# Notebook: editing a helical minibinder against Omp10

The target was outer membrane lipoprotein Omp10 from the Rhizobium/Agrobacterium group. The binder was a 92-residue helical protein. Everything reported here about structure or binding was computed; none of it was measured.

Target sequence: MKIKGSLALVAAAMMLSACVSSPEPRPMPPAQPQGVEGAWVDPNGIVSTFQGGTFNTRSTDNNALLASGTYINTSPTLVEINMTSIVRRTQSRVNCALVTPTQLNCTSDTGSQFSLTRRG

Starting binder: SRELRRRALEEFIAGLERIKEQQADEEVKRKLAAAIAEARAALDLPDEEMKRRGLELVERLKKGGMEFHSDQMHVLLQRMQRRMEDPEAFLQ

Computed backbone of the complex, before any changes:
């Protein structure tokens, strides 16, 4: 008598598999800002670049690589970055919100908060 | 020249203030406030004394571990050190 509930579980499992949505990320012409992709600066002399799932930071003074890693979008306006600082030899997770097309607000896993401005 | 070093010191102060404003850790904030006060005291010094005090401050912050606090702090300390040692390098 209670076996009929099992069919609902199977259907729910198939629905969860289909929730991996977005059939493909399309490469689009760079005619306009596309989420976080591009270059971002802070007032302390760091340029951050997001490109195709890869994240890097460099000093604006000498273009030296400071950190590298990867990022994923957790929503249309949220990104999670996993990076390694070369100078500090540490790994960290940073979560950023795209609060305008030209401003990211970020919080590190140590609680530090900072903002980035798009450069192009 | 002294004007270039003074500008570097002002930018260093502004950078320290931005980093301090974004901290939750009160001990880090106190360390940055003390560094800001030291840097401000050097603004009106003659060129060679400004250079000496600026470099001493950077060295103390590095020895206190601030270079490893964040990449922003690392870049700020490195930039300040270079500009105190050779402020004309930015003109090339």
């Amino acid at each position: 008598m209670k076996i009929k509930g099992s069919l609902a579980l199977v259907a729910a499992a198939m629905m969860l598999s289909a929730c991996v949505s977005s059939p493909e990320p399309r490469p689009m012409p760079p005619a306009q800002p596309q989420g976080v992709e591009g270059a971002w600066v802070d007032p302390n002399g760091i340029v951050s670049t997001f490109q195709g799932g890869t994240f890097n930071t460099r000093s604006t003074d000498n273009n030296a690589l400071l950190a590298s890693g990867t990022y994923i979008n957790t929503s249309p306006t949220l990104v999670e970055i996993n990076m390694t600082s070369i100078v500090r030899r540490t790994q960290s997770r940073v979560n950023c919100a795209l609060v305008t097309p030209t401003q990211l607000n970020c919080t590190s896993d140590t609680g530090s908060q900072f903002s980035l401005t798009r450069r192009g | 020249s002294r004007e270039l070093r003074r500008r570097a010191l002002e930018e260093f102060i502004a950078g320290l203030e931005r980093i301090k404003e974004q901290q939750a850790d009160e001990e880090v904030k106190r360390k940055l406030a003390a560094a800001i006060a030291e840097a401000r005291a050097a603004l009106d010094l003659p060129d060679e004394e400004m250079k000496r005090r600026g470099l001493e401050l950077v060295e103390r912050l590095k020895k206190g571990g601030m270079e490893f606090h964040s990449d922003q702090m690392h870049v700020l300390l490195q930039r300040m050190q270079r500009r105190m040692e050779d402020p004309e390098a930015f003109l090339q």

In the starting model, helix 4 of the binder crossed the target's strands. Binder D71 hydrogen-bonded to target S85 and formed a salt bridge with target R88. Q72 lay against N44 and I46, H74 against V87, and V75 against I46 and L66. R79 and R82 both paired with D61. On helix 1, R18 hydrogen-bonded to N44 and to the backbone of P43, while Q22 rested on Q113 and F114. F68, in a loop, covered R88.

Each step below tried its edits on the running best, which at first was this starting design.

## 1. R18E + D71A

If you make R18E + D71A in this binder, binding to the target goes down, the model predicted. The running best stayed as it was. R18 had held P43 and N44, and D71 had held S85 and R88; neither replacement settled into a reliable position. Alanine has no charge to offer R88, which probably contributed, though the two edits were not separated.

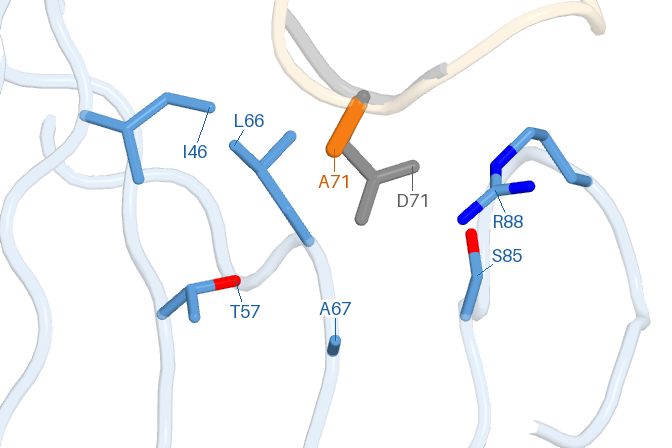
Close-up of D71A laid onto the earlier design's pose, with the old side chain gray, the new one orange and target residues including S85 and R88 blue. Here and below, any dashes link polar atoms that lie close in one sampled model; some don't hold up in repeat predictions, and the text doesn't count them.

## 2. E67K + Q72Y

Per the model, binding after E67K + Q72Y, relative to the running best, moves downward. Neither edit was kept. E67 had only grazed target R88, and Q72 had lain against N44 and I46. The new side chains could not be placed with confidence. Lysine put a positive charge near the positive R88, a plausible source of repulsion, but tyrosine's share is unknown.

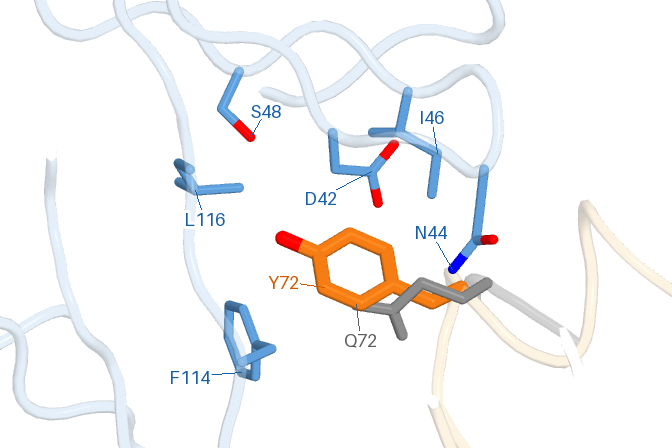
Close-up of Q72Y, with target residues including N44, I46 and F114.

## 3. Q72N + H74Y

Q72N + H74Y vs. the running best: stronger, by prediction. Both edits were carried forward. N72 kept its contact with I46, gave up N44, and gained a hydrogen bond to D42. Y74 still covered V87 and now reached L66 as well. Tyrosine's larger aromatic ring probably suited those two nonpolar residues, although the pair was tested together.

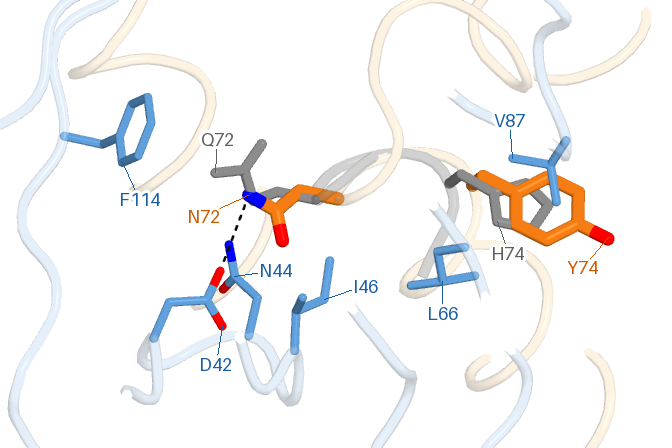
Close-up of Q72N and H74Y, with target residues including D42, I46, L66 and V87.

## 4. F68Y + N72K

If you make F68Y + N72K in this binder, binding to the target stays put, according to the prediction. The running best kept F68 and N72. Y68 stayed on R88 but left V87. K72 lost the hydrogen bond to D42 while touching N44, I46 and F114. The longer lysine may have repaid in contact area what it lost in hydrogen bonding.

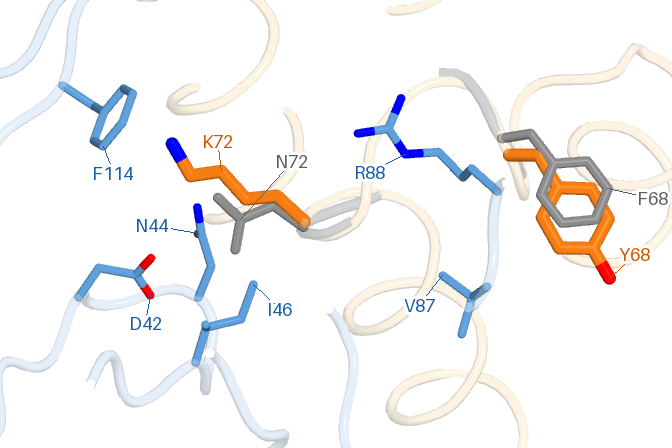
Close-up of N72K and F68Y, with target residues including D42, N44, V87 and R88.

## 5. R18E + R82A

Per the model, binding after R18E + R82A, relative to the running best, moves sharply downward. Both edits were dropped. R18 had been bonded to P43 and N44, and R82 had been paired with D61. Neither new side chain had a dependable position. Alanine cannot form a salt bridge with D61, a likely part of the loss; how much came from R18E is unresolved.

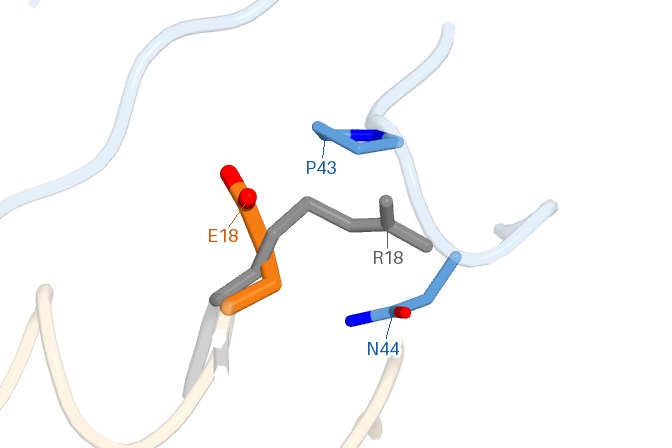
Close-up of R18E, with target residues P43 and N44.

## 6. D71N + R82K

D71N + R82K vs. the running best: much weaker, by prediction. The running best was unchanged. D71 had bridged to R88 and bonded to S85, while R82 had paired with D61. The model was unsure where either replacement sat. Asparagine is close to aspartate in size but uncharged, so losing the charge opposite R88 may have mattered. Lysine kept the positive charge at 82, and its effect was not isolated.

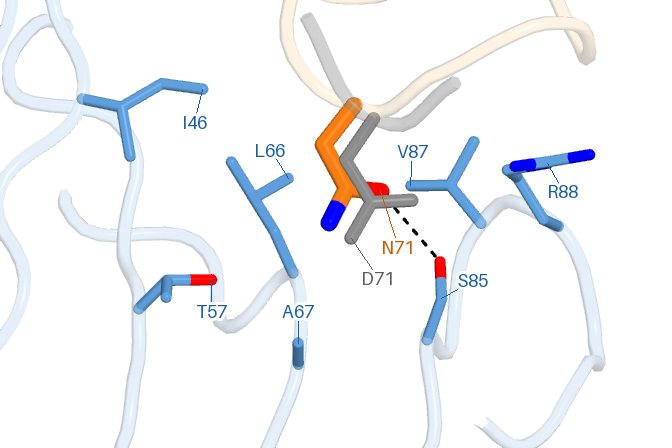
Close-up of D71N, with target residues including S85, V87 and R88.

## 7. R18L + Q23E + S70R

If you make R18L + Q23E + S70R in this binder, binding to the target goes down, the model predicted. None of the three was kept. R18 had bonded to P43 and N44; Q23 had only brushed S112, and S70 only R88. All three new side chains were poorly resolved. Leucine's side chain cannot hydrogen-bond, so it could not stand in for R18, but the other two edits may also have contributed.

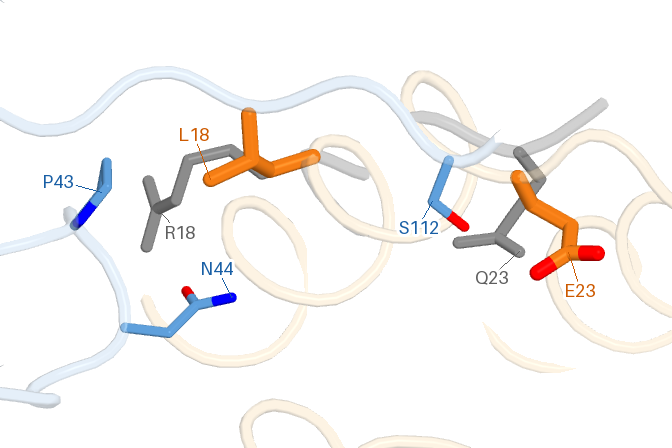
Close-up of R18L and Q23E, with target residues P43, N44 and S112.

## 8. H69A + N72Q + F90L

Per the model, binding after H69A + N72Q + F90L, relative to the running best, moves upward. All three edits were carried forward, which returned position 72 to its original glutamine. Q72 gave up the bond to D42 and regained N44 beside I46. A69, like H69, only skimmed R88. L90 found D61, where F90 had held nothing steadily, while R82 lost its salt bridge with D61. Glutamine's extra length may explain the renewed reach to N44, but the gain cannot be assigned to one edit.

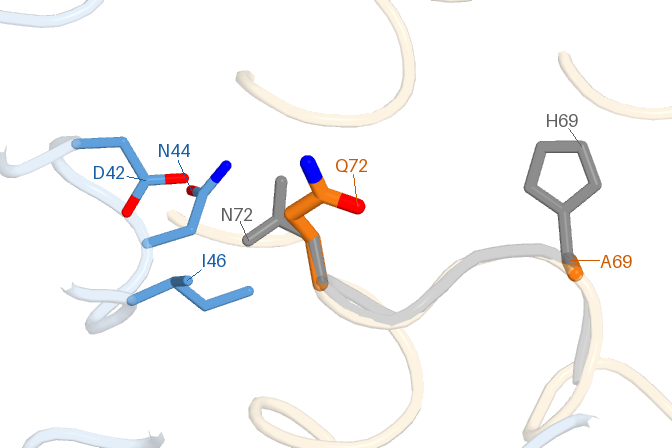
Close-up of N72Q and H69A, with target residues D42, N44 and I46.

## 9. A69P + D71S

A69P + D71S vs. the running best: weaker, by prediction. Both were discarded. S71 lost S85 and R88 and lay against I46 and L66 instead; P69 had no lasting contact. Elsewhere, Q23 bonded to S112, Q72 to N44, and R82 regained D61, but F68 left R88, V75 left L66 and L90 left D61. Serine is uncharged, so it could not replace the salt bridge to R88, a probable cost that the new contacts did not offset.

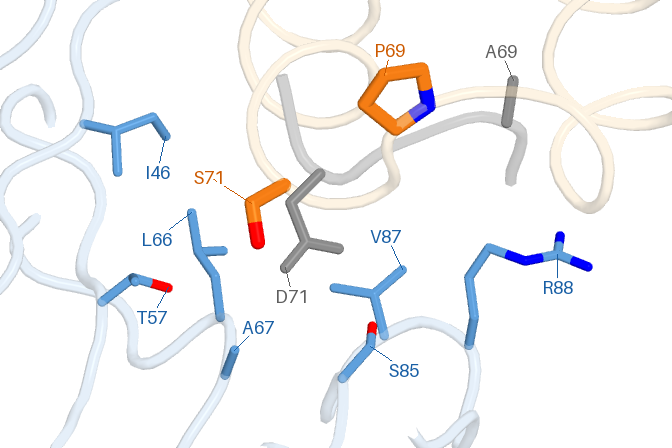
Close-up of D71S and A69P, with target residues including I46, L66, S85 and R88.

## 10. Q22L + A24R

If you make Q22L + A24R in this binder, binding to the target goes down a long way, according to the prediction. The running best stood. Q22 had shared a backbone-to-backbone hydrogen bond with Q113 and rested on F114. L22 touched both residues but the bond was gone. R24 made only glancing contact with T107, G111 and Q113, where A24 had skimmed G111. Arginine's bulk may have disturbed this close approach, though leucine could also be at fault.

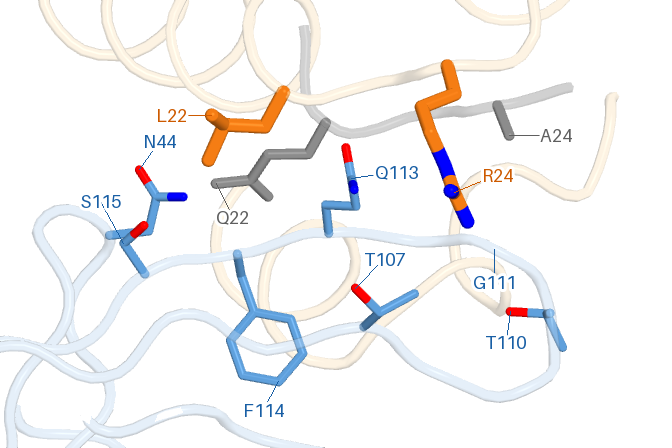
Close-up of Q22L and A24R, with target residues including G111, Q113 and F114.

## 11. S70Q + L90E

Per the model, binding after S70Q + L90E, relative to the running best, moves downward. Neither edit was kept. Q70 left R88 for slight contact with S108, T110, S112 and F114. E90 lost D61, and a negative side chain beside a negative target residue is a likely reason. Q72 gained D42, but R18 lost its bond to the P43 backbone and F68 came off R88. The two edits were not tested apart.

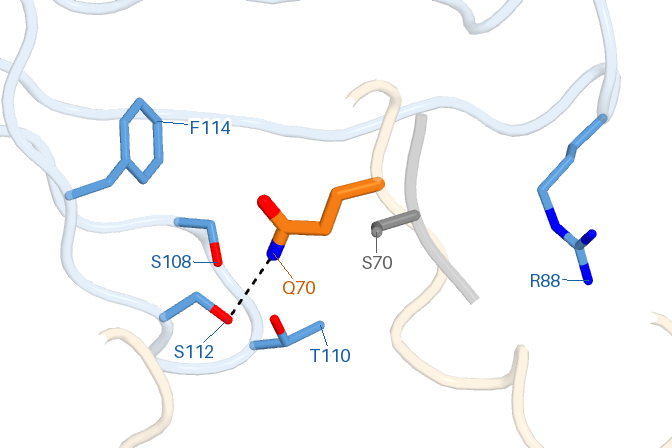
Close-up of S70Q, with target residues including R88, T110, S112 and F114.

## 12. D71N + Q72R

D71N + Q72R vs. the running best: much weaker, by prediction. Both edits were dropped. D71 had held S85 and R88, and Q72 had lain on N44 and I46; neither replacement could be positioned reliably. Asparagine again lacked the charge to pair with R88, which fits the drop, but arginine at 72 may have added to it.

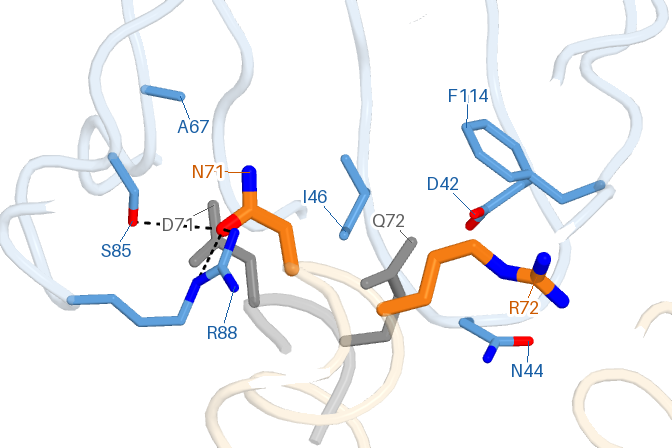
Close-up of D71N and Q72R, with target residues including N44, I46, S85 and R88.

## 13. A24S + R79H

If you make A24S + R79H in this binder, binding to the target goes down substantially, the model predicted. The running best was retained. A24 had skimmed G111, and R79 had formed a salt bridge with D61. The new side chains had no trustworthy placement. Histidine is shorter than arginine and mostly uncharged at neutral pH, so it was probably a poorer partner for D61. The serine's part is unknown.

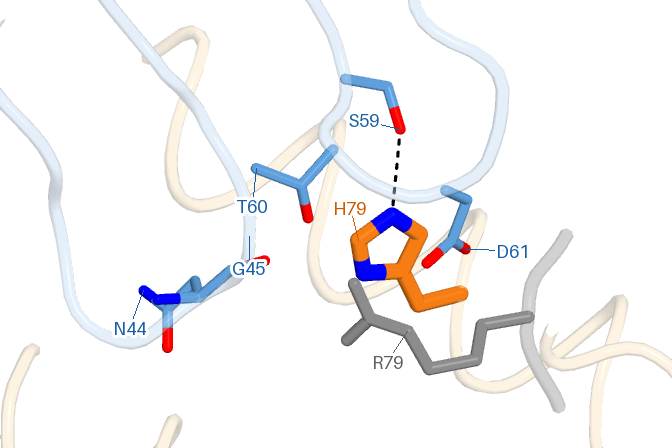
Close-up of R79H, with target residues including N44, S59 and D61.

## 14. M50R + F68Q

Per the model, binding after M50R + F68Q, relative to the running best, moves upward. Both edits were carried forward. Position 50, on helix 3, touched no target residue before or after. Q68 stayed against R88, and its backbone gained a hydrogen bond to that residue. Polar glutamine may sit more comfortably than phenylalanine beside a charged arginine, though M50R's contribution was not isolated.

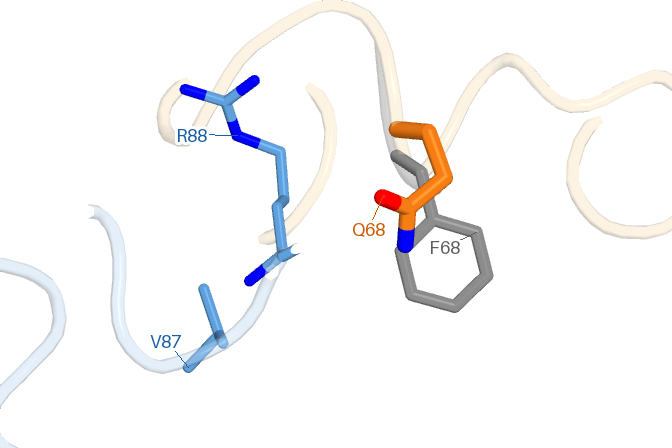
Close-up of F68Q, with target residues V87 and R88.

## 15. R18K + Y74N

R18K + Y74N vs. the running best: much weaker, by prediction. Neither was kept. K18 still lay against P43 but lost the hydrogen bonds to N44 and the P43 backbone. N74 still touched V87. Lysine kept the positive charge, so charge alone seems not to have been enough at 18; replacing the aromatic ring at 74 may have cost something too.

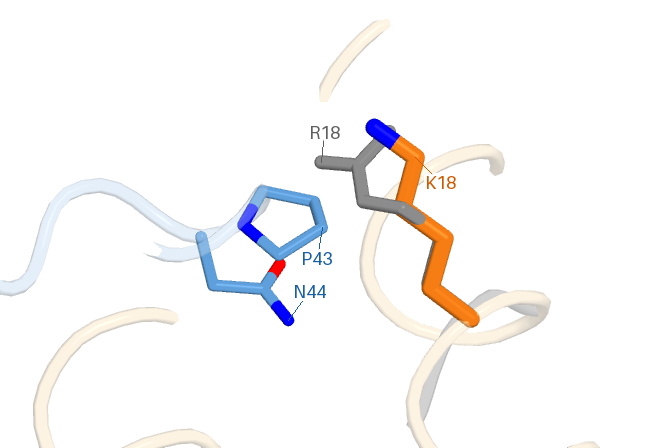
Close-up of R18K, with target residues P43 and N44.

## 16. I19Y + Q22Y

If you make I19Y + Q22Y in this binder, binding to the target goes down, according to the prediction. Both edits were rejected. Y22 stayed on Q113 but lost F114 and the backbone-to-backbone bond. Y19 traded a faint touch on N44 for one on S112, and L76 gained N44. Tyrosine's bulk may have been hard to fit here, though which position mattered more is unclear.

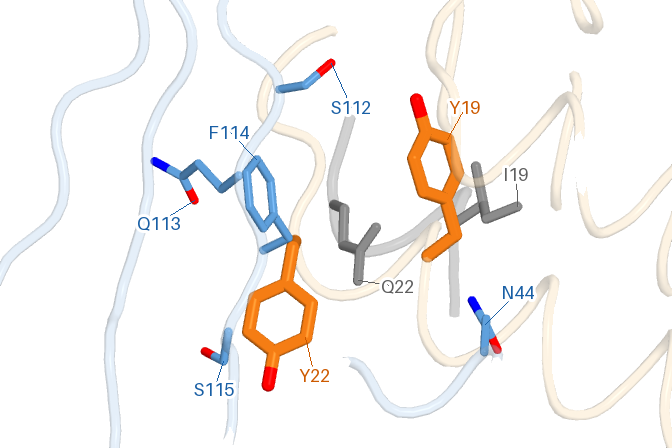
Close-up of Q22Y and I19Y, with target residues including S112, Q113 and F114.

## 17. D47A + R60S

Per the model, binding after D47A + R60S, relative to the running best, moves upward. Both edits were carried forward. These helix 3 residues touched no part of the target before or after, so the contacts do not explain the gain.

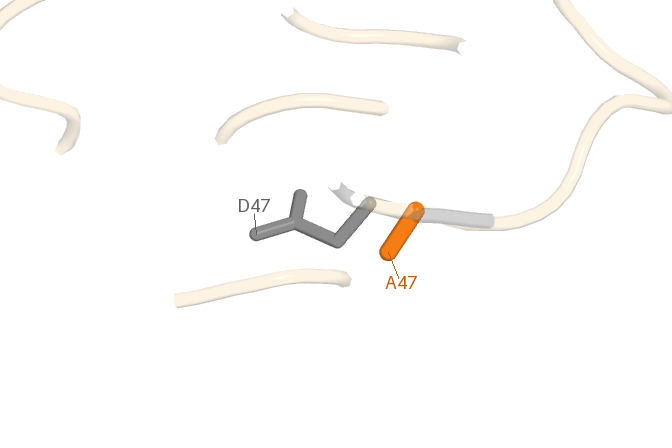
Close-up of D47A, with no target residue near enough to be drawn.

## The final design

The design from step 17 was the best overall, with predicted binding far stronger than the start's. It carried D47A, M50R, R60S, F68Q, H69A, H74Y and F90L. Its modelled interface was confident, and R79 now also bonded to the backbone of N44.

Final binder: SRELRRRALEEFIAGLERIKEQQADEEVKRKLAAAIAEARAALDLPAEERKRRGLELVESLKKGGMEQASDQMYVLLQRMQRRMEDPEALLQ

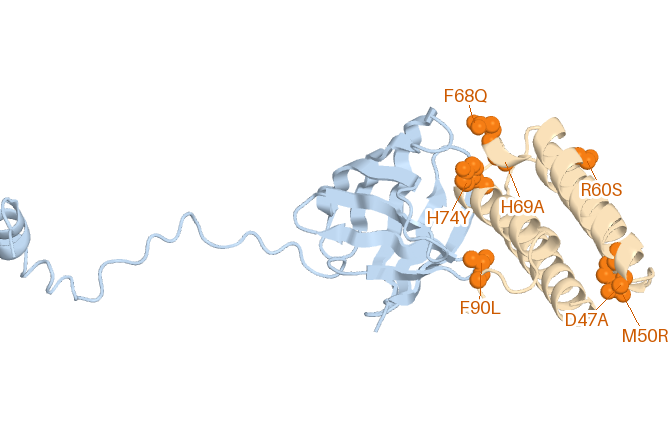
The whole final complex, with the target pale blue, the binder pale orange and the side chains that differ from the start shown as orange spheres.

## What this target wants from a binder

The predictions favor a negative side chain at binder position 71, facing S85 and R88. Alanine, asparagine and serine all accompanied losses, though always with another edit. They also favor arginine at 18, where glutamate, leucine and lysine each came with a drop; its hydrogen bonds to P43 and N44 seem to matter beyond its charge.

At 22, glutamine beside Q113 and F114 looks preferable to leucine or tyrosine, and neighboring A24 is best left small. R79 suits D61. R82 is less certain: edits there came with large losses, yet step 8 improved without its salt bridge.

Position 72 accepts glutamine or asparagine near N44 and I46; tyrosine and arginine came with losses. An aromatic tyrosine at 74 suits L66 and V87, V75 adds nonpolar contact with I46 and L66, and glutamine at 68 suits R88. At 90, leucine looks safer than glutamate near D61. Most edits were tested in groups, so these remain leanings, best checked one at a time.